The binder covered a patch of a protein-tyrosine-phosphatase from Spirochaetota made up of several loops and the edges of neighbouring helices. One loop presented a tryptophan and a tyrosine side by side, flanked by acidic residues.

Target sequence: MYNVMFICTGNICRSPLAHAVMEQLVKEQGLEKSVSVDSSGTDAWHSGEMTDSRMRTTAARHGVKVHHRAQRLSAADFAKFNLLLVMDSQNYRNAVSLAKTPQERDKVKMFREFDPQGTGDVPDPWYGDMTDFETVWTMVDRTCRALLDEIKTRI

Starting minibinder, 63 residues: VSEELRELMRRWIEAYAEKRYDELETDPALVELNRRIKSDPEVKAEFDRIFEELKEKYGISKL

Predicted starting complex, target first:
């Protein structure tokens, strides 16, 4: 089993979207027995909360159901997951601070390293309008498709 | 940044905390505030400062 975790700040927007998109792609390609997906946040403020309704609406318009309650990234996740994908540079710094070894630290990558249109942050749309949520959707969908192609070479 | 603008930022954050997204998208003053946050670094900086002040009061964070 190749285990992937997506990580953003609150785990109520960017990382639940990537989680849902990747799960749907894994299912569509018949890879459920080979690839497992989860998501978490670097912050505990939203723990237990359902994914942001604006992101759920945006994903649903693209045929993706997002149904995830926020959880916090823990040190135990470094043992459980092969790849820990952070949405932005602040998420990166916070995630690597929990790594106990160089091997664990090497599991943490910027999500958009897999984006065929270029690296960078997935912006947090928290104060944005619906066009900002759509921009996040586009980045995440594009990147998840390329990411799954890469993961298939590793399994 | 005026005190009137700071009070509008507090209104914005309260609506966000209560998940009143329809208000954030339709109230003309809050819509204009959002535009200014996106375009004016000084407005953005003050908004971020006020958000940090209110974060624990409302039990909220960014997404």
């Amino acid at each position: 089993m190749y285990n992937v975790m997506f990580i953003c700040t609150g785990n109520i927007c960017r990382s639940p979207l990537a989680h849902a998109v990747m799960e749907q792609l894994v299912k569509e390609q018949g890879l459920e027995k080979s690839v497992s997906v989860d998501s978490s946040g670097t912050d505990a403020w939203h723990s237990g909360e359902m994914t942001d309704s604006r992101m759920r609406t945006t994903a649903a318009r693209h045929g993706v159901k997002v149904h995830h309650r926020a959880q916090r990234l823990s040190a135990a996740d470094f043992a459980k997951f092969n790849l820990l994908l952070v949405m932005d540079s602040q998420n990166y710094r916070n995630a690597v601070s929990l790594a106990k070894t160089p091997q664990e630290r090497d599991k943490v990558k910027m999500f958009r390293e897999f984006d065929p249109q270029g690296t960078g942050d997935v912006p947090d749309p928290w104060y944005g309008d619906m066009t900002d949520f759509e921009t996040v959707w586009t980045m995440v969908d594009r990147t998840c498709r390329a990411l799954l192609d890469e993961i298939k070479t590793r399994i | 940044v005026s005190e009137e603008l700071r009070e509008l930022m507090r209104r914005w954050i309260e609506a966000y905390a209560e998940k009143r997204y329809d208000e954030l998208e339709t109230d003309p003053a809050l819509v204009e505030l959002n535009r200014r946050i996106k375009s004016d670094p000084e407005v953005k900086a003050e908004f971020d400062r006020i958000f940090e002040e209110l974060k624990e009061k409302y039990g909220i964070s960014k997404l």

All structures and binding outcomes here were computed predictions, and none was measured experimentally.

At the start, binder Trp12, Tyr16, Ile37, Lys44, Phe47 and Phe51 gathered around target Trp126 and Tyr127, while the binder's tail reached toward target Ile12 and Cys13. Each trial applied swaps to the current lead, initially this design, and was compared with it. In the contacts below, the binder residue comes first and its target partners follow.

Trial 1, E25M+L63H, reduced predicted binding. Met25 settled against target Arg54 and Met130, which the glutamate had only grazed. His63, however, gave up the leucine's largely nonpolar contacts, including target Ile12, Pro125, Trp126 and Phe133, a loss that may have outweighed the gain.

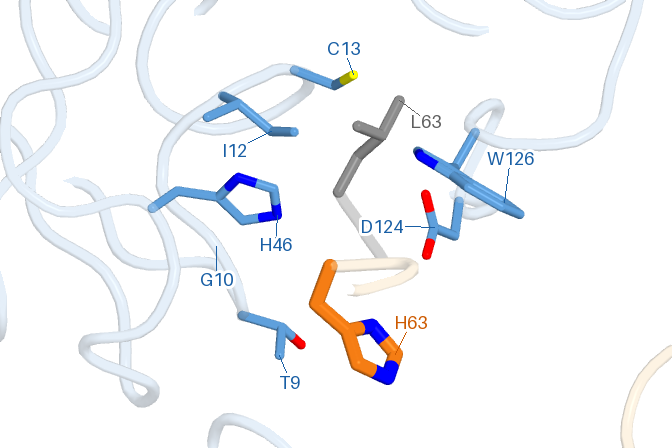
L63H is shown near target Gly10, Ile12 and His46, with the old side chain gray, the new one orange and target residues blue. Throughout, dashed lines are the polar contacts of just the one model drawn; the text counts only contacts that most of the models share.

In trial 2, E25M+N34S+L63H, computed binding went up, and all three swaps were kept. Ser34 retained the asparagine's hydrogen bond to the target Tyr127 backbone and touched Gly128. The binder shifted, with Met25 lying against target Arg54, Asp129, Met130 and Phe133, and His63 hydrogen-bonding to Asp124 beside Trp126 and Tyr127. Only N34S distinguished this design from trial 1, suggesting that the shorter side chain let the other two seat better.

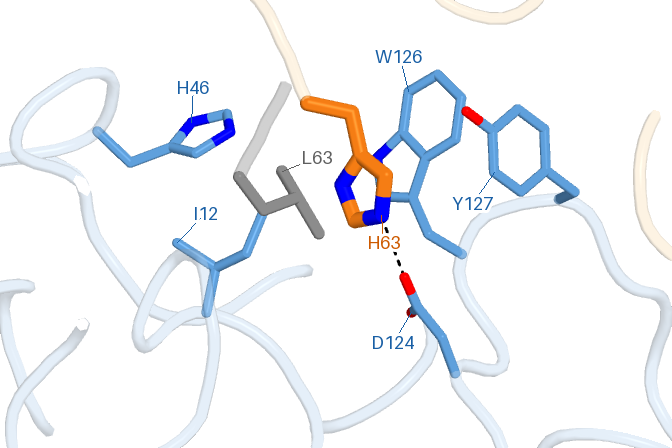
L63H is shown with target Asp124, Trp126 and Tyr127, the old binder overlaid on the new pose.

Trial 3, K38A+F47W, was far inferior by the score. Lys38 had formed a salt bridge with target Asp132, and Phe47 had rested on Trp126 and Tyr127. The variant could not be placed reliably, so lost charge pairing and crowding by the larger ring remained only possible causes.

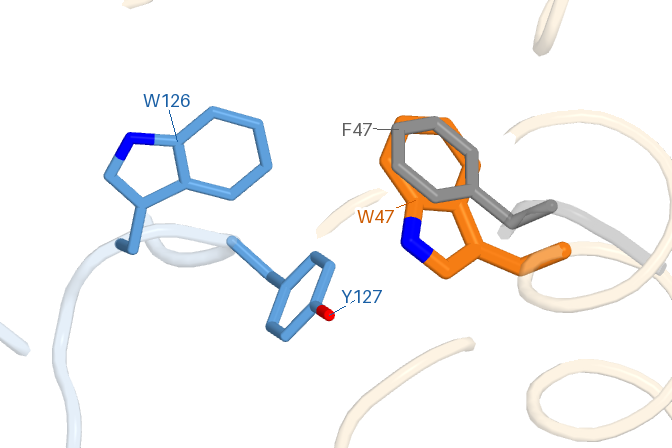
F47W is shown beside target Trp126 and Tyr127.

With S34E+K38A+K44M in trial 4, computed binding went down sharply, and no dependable arrangement emerged. Ser34 and Lys44 had contacted target Tyr127, and Lys38 had paired with Asp132. Adding an acid while removing two lysines plausibly suited this acidic stretch of the target poorly.

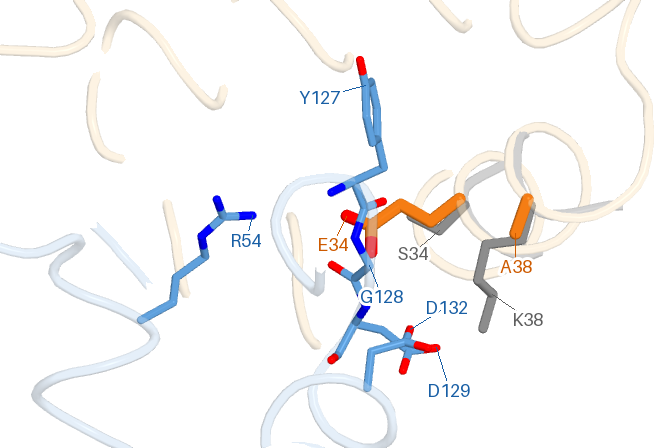
S34E and K38A are overlaid on the earlier pose near target Tyr127, Asp129 and Asp132.

Trial 5, Y16V+H63F, greatly reduced predicted binding and left the binder's position uncertain. Tyr16 had hydrogen-bonded to target Trp126, and His63 to Asp124. Neither new side chain could supply such a bond, and valine also lacked the tyrosine's reach.

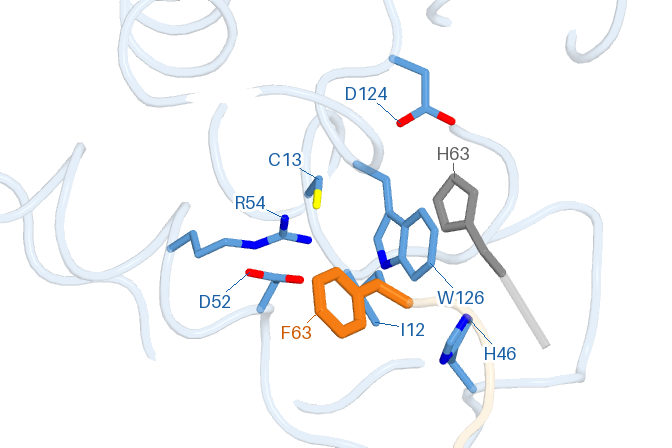
H63F is overlaid on the earlier pose near target Ile12, Asp124 and Trp126.

In trial 6, M25I+V31Y was inferior by the score. The binder moved and Tyr31 gained a hydrogen bond to the target Met130 backbone, but Ile25 lost the methionine's contacts with Asp129 and Phe133. A shorter, branched side chain may have been unable to span that surface.

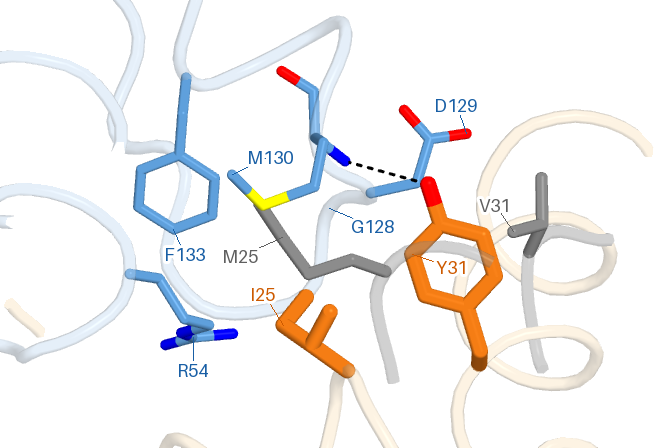
M25I and V31Y are shown with target Arg54, Asp129, Met130 and Phe133.

Trial 7, L24H+S61N, reduced predicted binding. Binder position 24 remained at the fringe of the interface, while Asn61 leaned on target Trp45 in place of the serine's hydrogen bond to Glu49. That exchange may have been unfavorable, although the swaps were not separated.

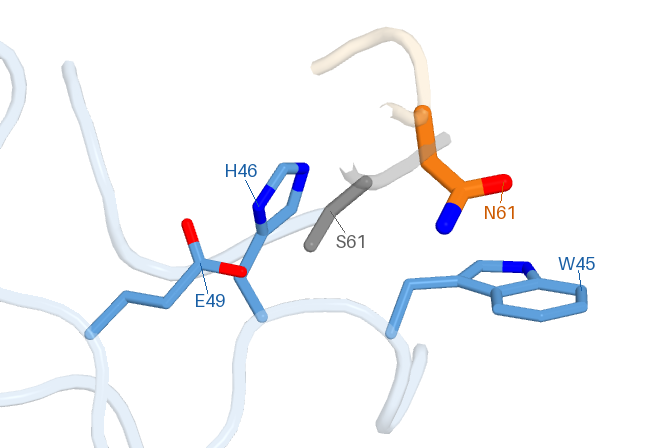
S61N is shown with target Trp45, His46 and Glu49.

After M25Q+S34N+H63S in trial 8, computed binding went down steeply. In a shifted arrangement, Gln25 kept only target Met130 of the methionine's partners. Ser63 still bonded to target Asp124 but left Trp126 and Tyr127, whereas Asn34 preserved the serine's contacts. Lost packing was a likely contributor.

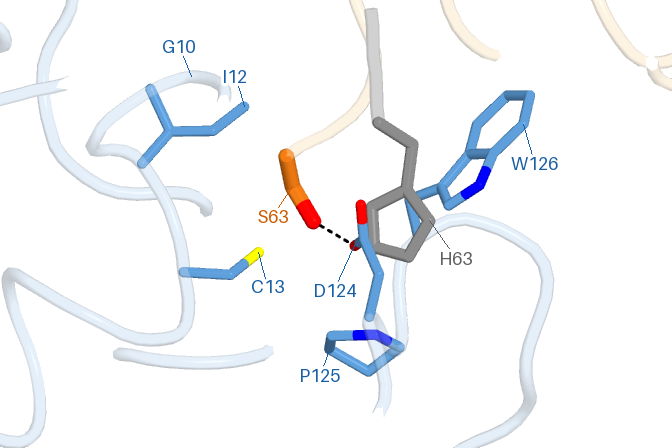
H63S is shown with target Gly10, Cys13 and Asp124, the old binder overlaid on the new pose.

Trial 9, K19D+K55H, improved predicted binding and became the current lead. Neither position touched the target consistently before or after, and binder His63 lost its hydrogen bond to target Asp124. The contacts did not explain the gain.

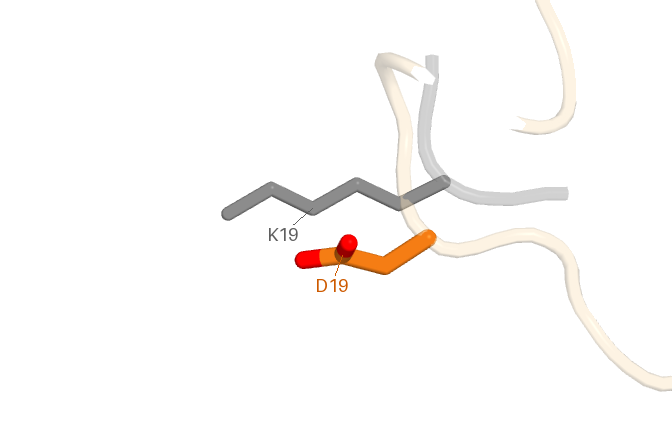
K19D is shown with no target residue near enough to draw.

Trial 10, M25Y+S61K, proved far inferior by the score. Tyr25 hydrogen-bonded to target Arg54 but lost the methionine's contact with Phe133. Lys61 forfeited the serine's hydrogen bonds to target Glu49 and the Trp45 backbone, and formed no salt bridge despite the nearby acid.

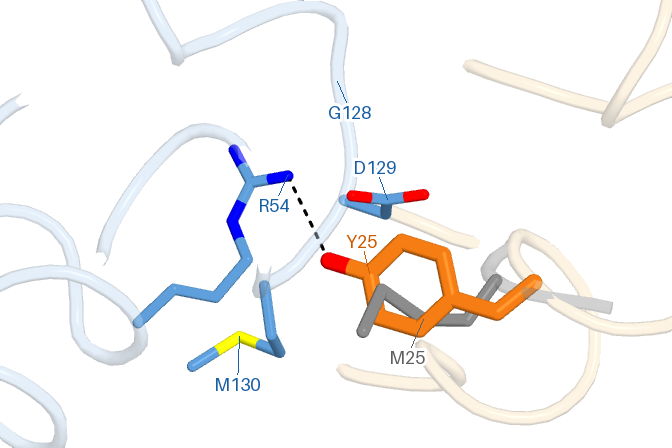
M25Y is shown with target Arg54, Asp129 and Met130, the old binder overlaid on the new pose.

With Y21N+V31Y in trial 11, computed binding went down. Asn21 kept the tyrosine's packing and added hydrogen bonds to target Ser53 and Thr57. Tyr31 touched target Asp129 as valine had, but Met25 no longer did, perhaps because the larger ring interfered.

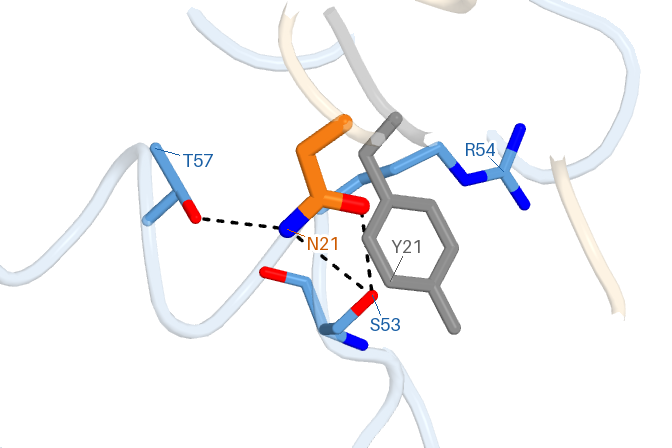
Y21N is shown with target Ser53, Arg54 and Thr57.

Trial 12, M25E+H63L, strongly reduced predicted binding, and no trustworthy placement was found. Restoring these starting residues removed the histidine from target Trp126 and Tyr127. It also put a carboxylate where methionine had met target Asp129, Met130 and Phe133, an acidic and nonpolar setting probably ill suited to it.

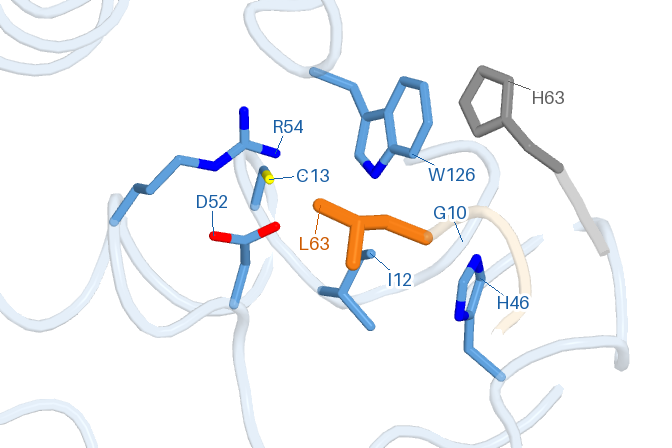
H63L is overlaid on the earlier pose near target Ile12, Cys13 and Trp126.

In trial 13, Y21G+K38Y was superior by the score, and both swaps were carried forward. Tyr38 traded the lysine's salt bridge for hydrogen bonds to the backbone of target Asp124, Pro125, Tyr127 and Gly128, while lying against Tyr127, Gly128 and Asp132. Gly21 largely withdrew from target Ser53 and Arg54. A rigid ring delivering a hydroxyl to the loop's backbone offered a plausible explanation, though neither swap was tested alone.

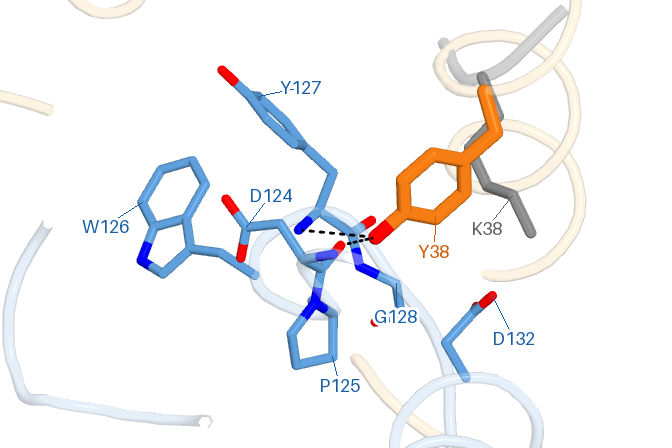
K38Y is shown with target Asp124 through Gly128 and Asp132.

Trial 14, L24F+M25R, sent computed binding far down, with no reliable placement. Leu24 and Met25 had both rested against target Arg54. The bulkier ring may have crowded that residue, and the new arginine may have repelled it.

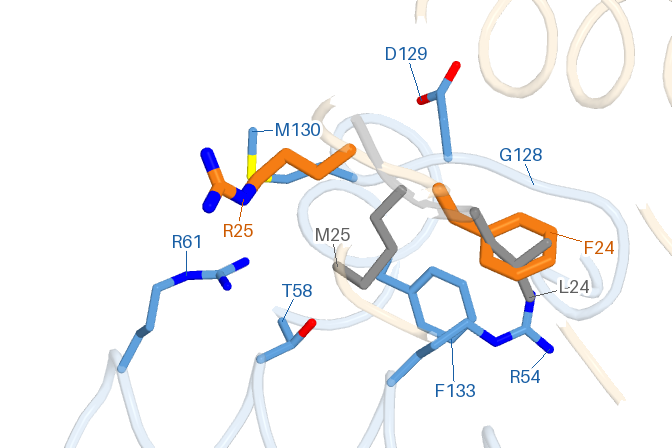
L24F and M25R are overlaid on the earlier pose near target Arg54, Met130 and Phe133.

For Y16N+S34G in trial 15, predicted binding was much reduced. Asn16 bonded to target Asp52 but lost the tyrosine's contact with Arg54 and hydrogen bond to Trp126. Gly34 lacked the serine's bond to the target Tyr127 backbone, so both swaps appeared to loosen the hold on the same loop.

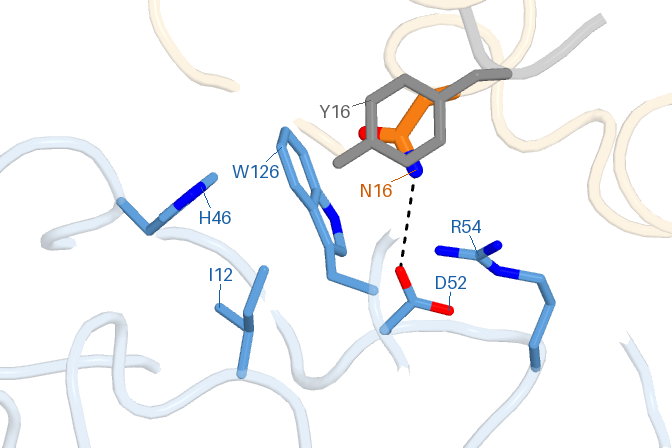
Y16N is shown with target Asp52, Arg54 and Trp126.

Trial 16, W12R+Y38K+H63I, was far inferior by the score. The binder shifted, and Arg12 lost the tryptophan's packing against target Trp126 while bringing a like charge near Arg54. Lys38 regained the salt bridge to target Asp132 at the cost of the tyrosine's backbone bonds. Ile63 reached target Ile12, Cys13 and Phe133, evidently without compensating.

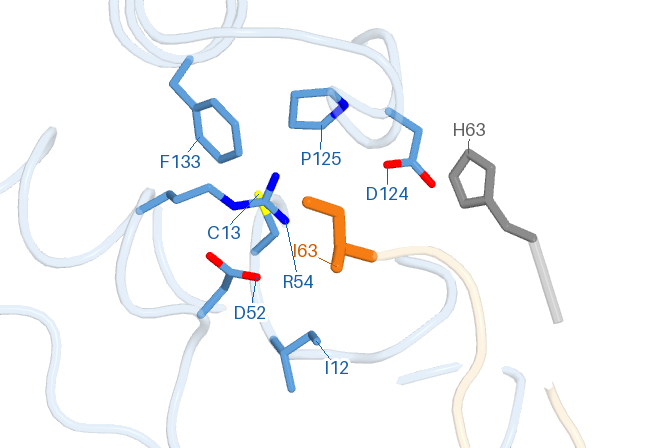
H63I is shown with target Ile12, Cys13 and Phe133, the old binder overlaid on the new pose.

In trial 17, Y38D+F51S, computed binding dropped sharply. Asp38 kept none of the tyrosine's loop contacts, and Ser51 lost the phenylalanine's contact with target Trp126. Both were probably too short, and the aspartate may also have been repelled by target Asp132.

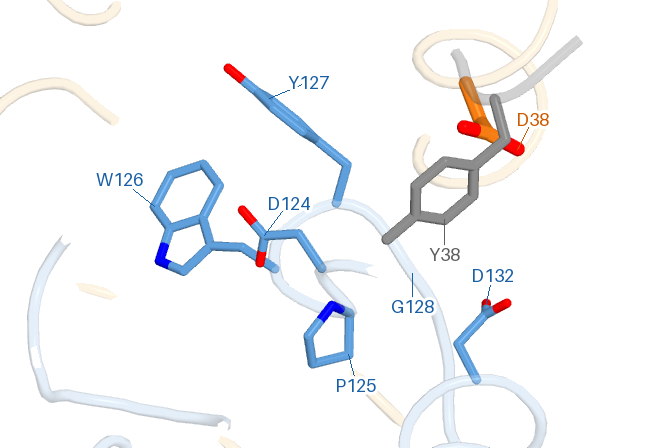
Y38D is shown with target Asp124, Tyr127 and Asp132.

Trial 18, M25Y+Y38K+K62L, greatly reduced predicted binding. Tyr25 reached target Thr57 and Thr58 but left Asp129 and Phe133. Lys38 again replaced the backbone bonds with a salt bridge, and Leu62 lost the lysine's contact with target Trp45. Any of these losses could have contributed.

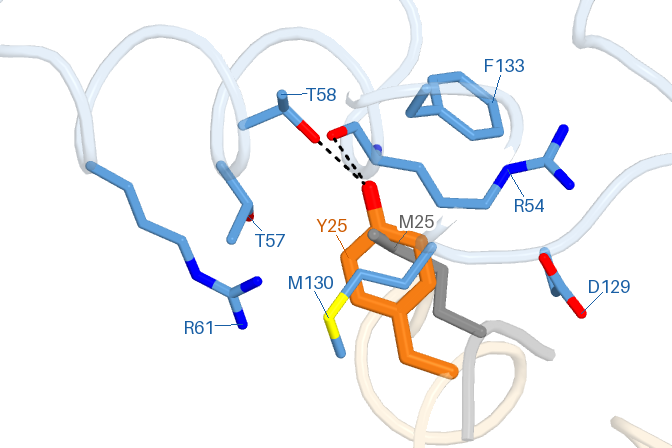
M25Y is shown with target Arg54, Thr57, Thr58 and Met130.

Trial 19, D19Q+K62F, came out far inferior by the score. Gln19 bonded to target Arg56, whereas Asp19 in the current lead had bonded to Ser53, and Phe62 only brushed the lysine's former partner, Trp45. Binder Trp12 and Ser34 also lost interactions with target Tyr127, suggesting that changes at the rim had disturbed the centre.

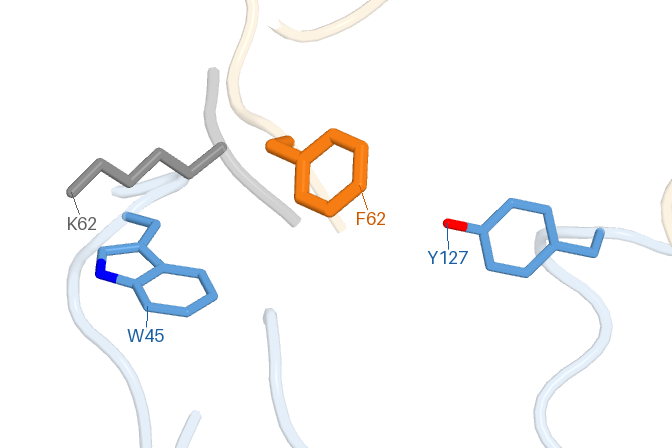
K62F is shown with target Trp45 and Tyr127.

The best design was that of trial 13, carrying K19D+Y21G+E25M+N34S+K38Y+K55H+L63H. Its predicted binding was greatly improved over the start, and its interface was modelled with confidence.

Final sequence: VSEELRELMRRWIEAYAEDRGDELMTDPALVELSRRIYSDPEVKAEFDRIFEELHEKYGISKH

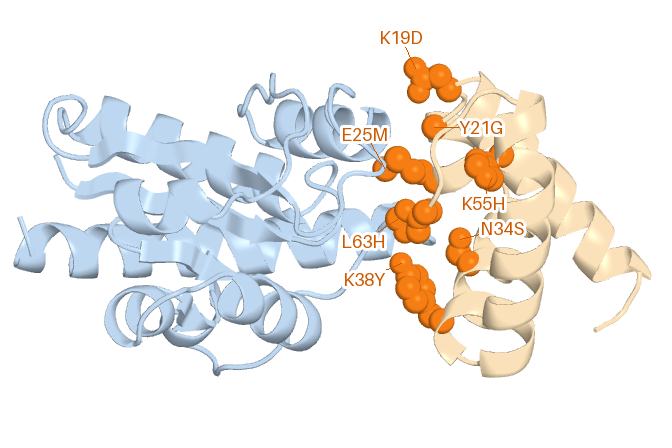
The final complex is shown with the target pale blue, the binder pale orange and side chains differing from the start as orange spheres.

Overall, the predictions favored a binder that surrounded target Trp126 and Tyr127 with rings, supplied by Trp12, Tyr16, Phe47, Phe51 and His63. They also favored hydrogen bonds to that loop's backbone, from a small serine at binder position 34 and a long-reaching tyrosine at 38. A flexible, nonpolar methionine at binder position 25 spanned target Arg54, Met130 and Phe133, while binder Ser61 and Lys62 held the edge at target Trp45 and Glu49.

Since the swaps came in groups, the cautions were inferences. The predictions disfavored designs with charged, polar, branched or aromatic replacements for binder Met25, acids at positions 34 or 38, tyrosine at 31, or loss of the rings at 12, 16 or 51. Extra hydrogen bonds at the rim generally did not make up for disturbed packing at the centre.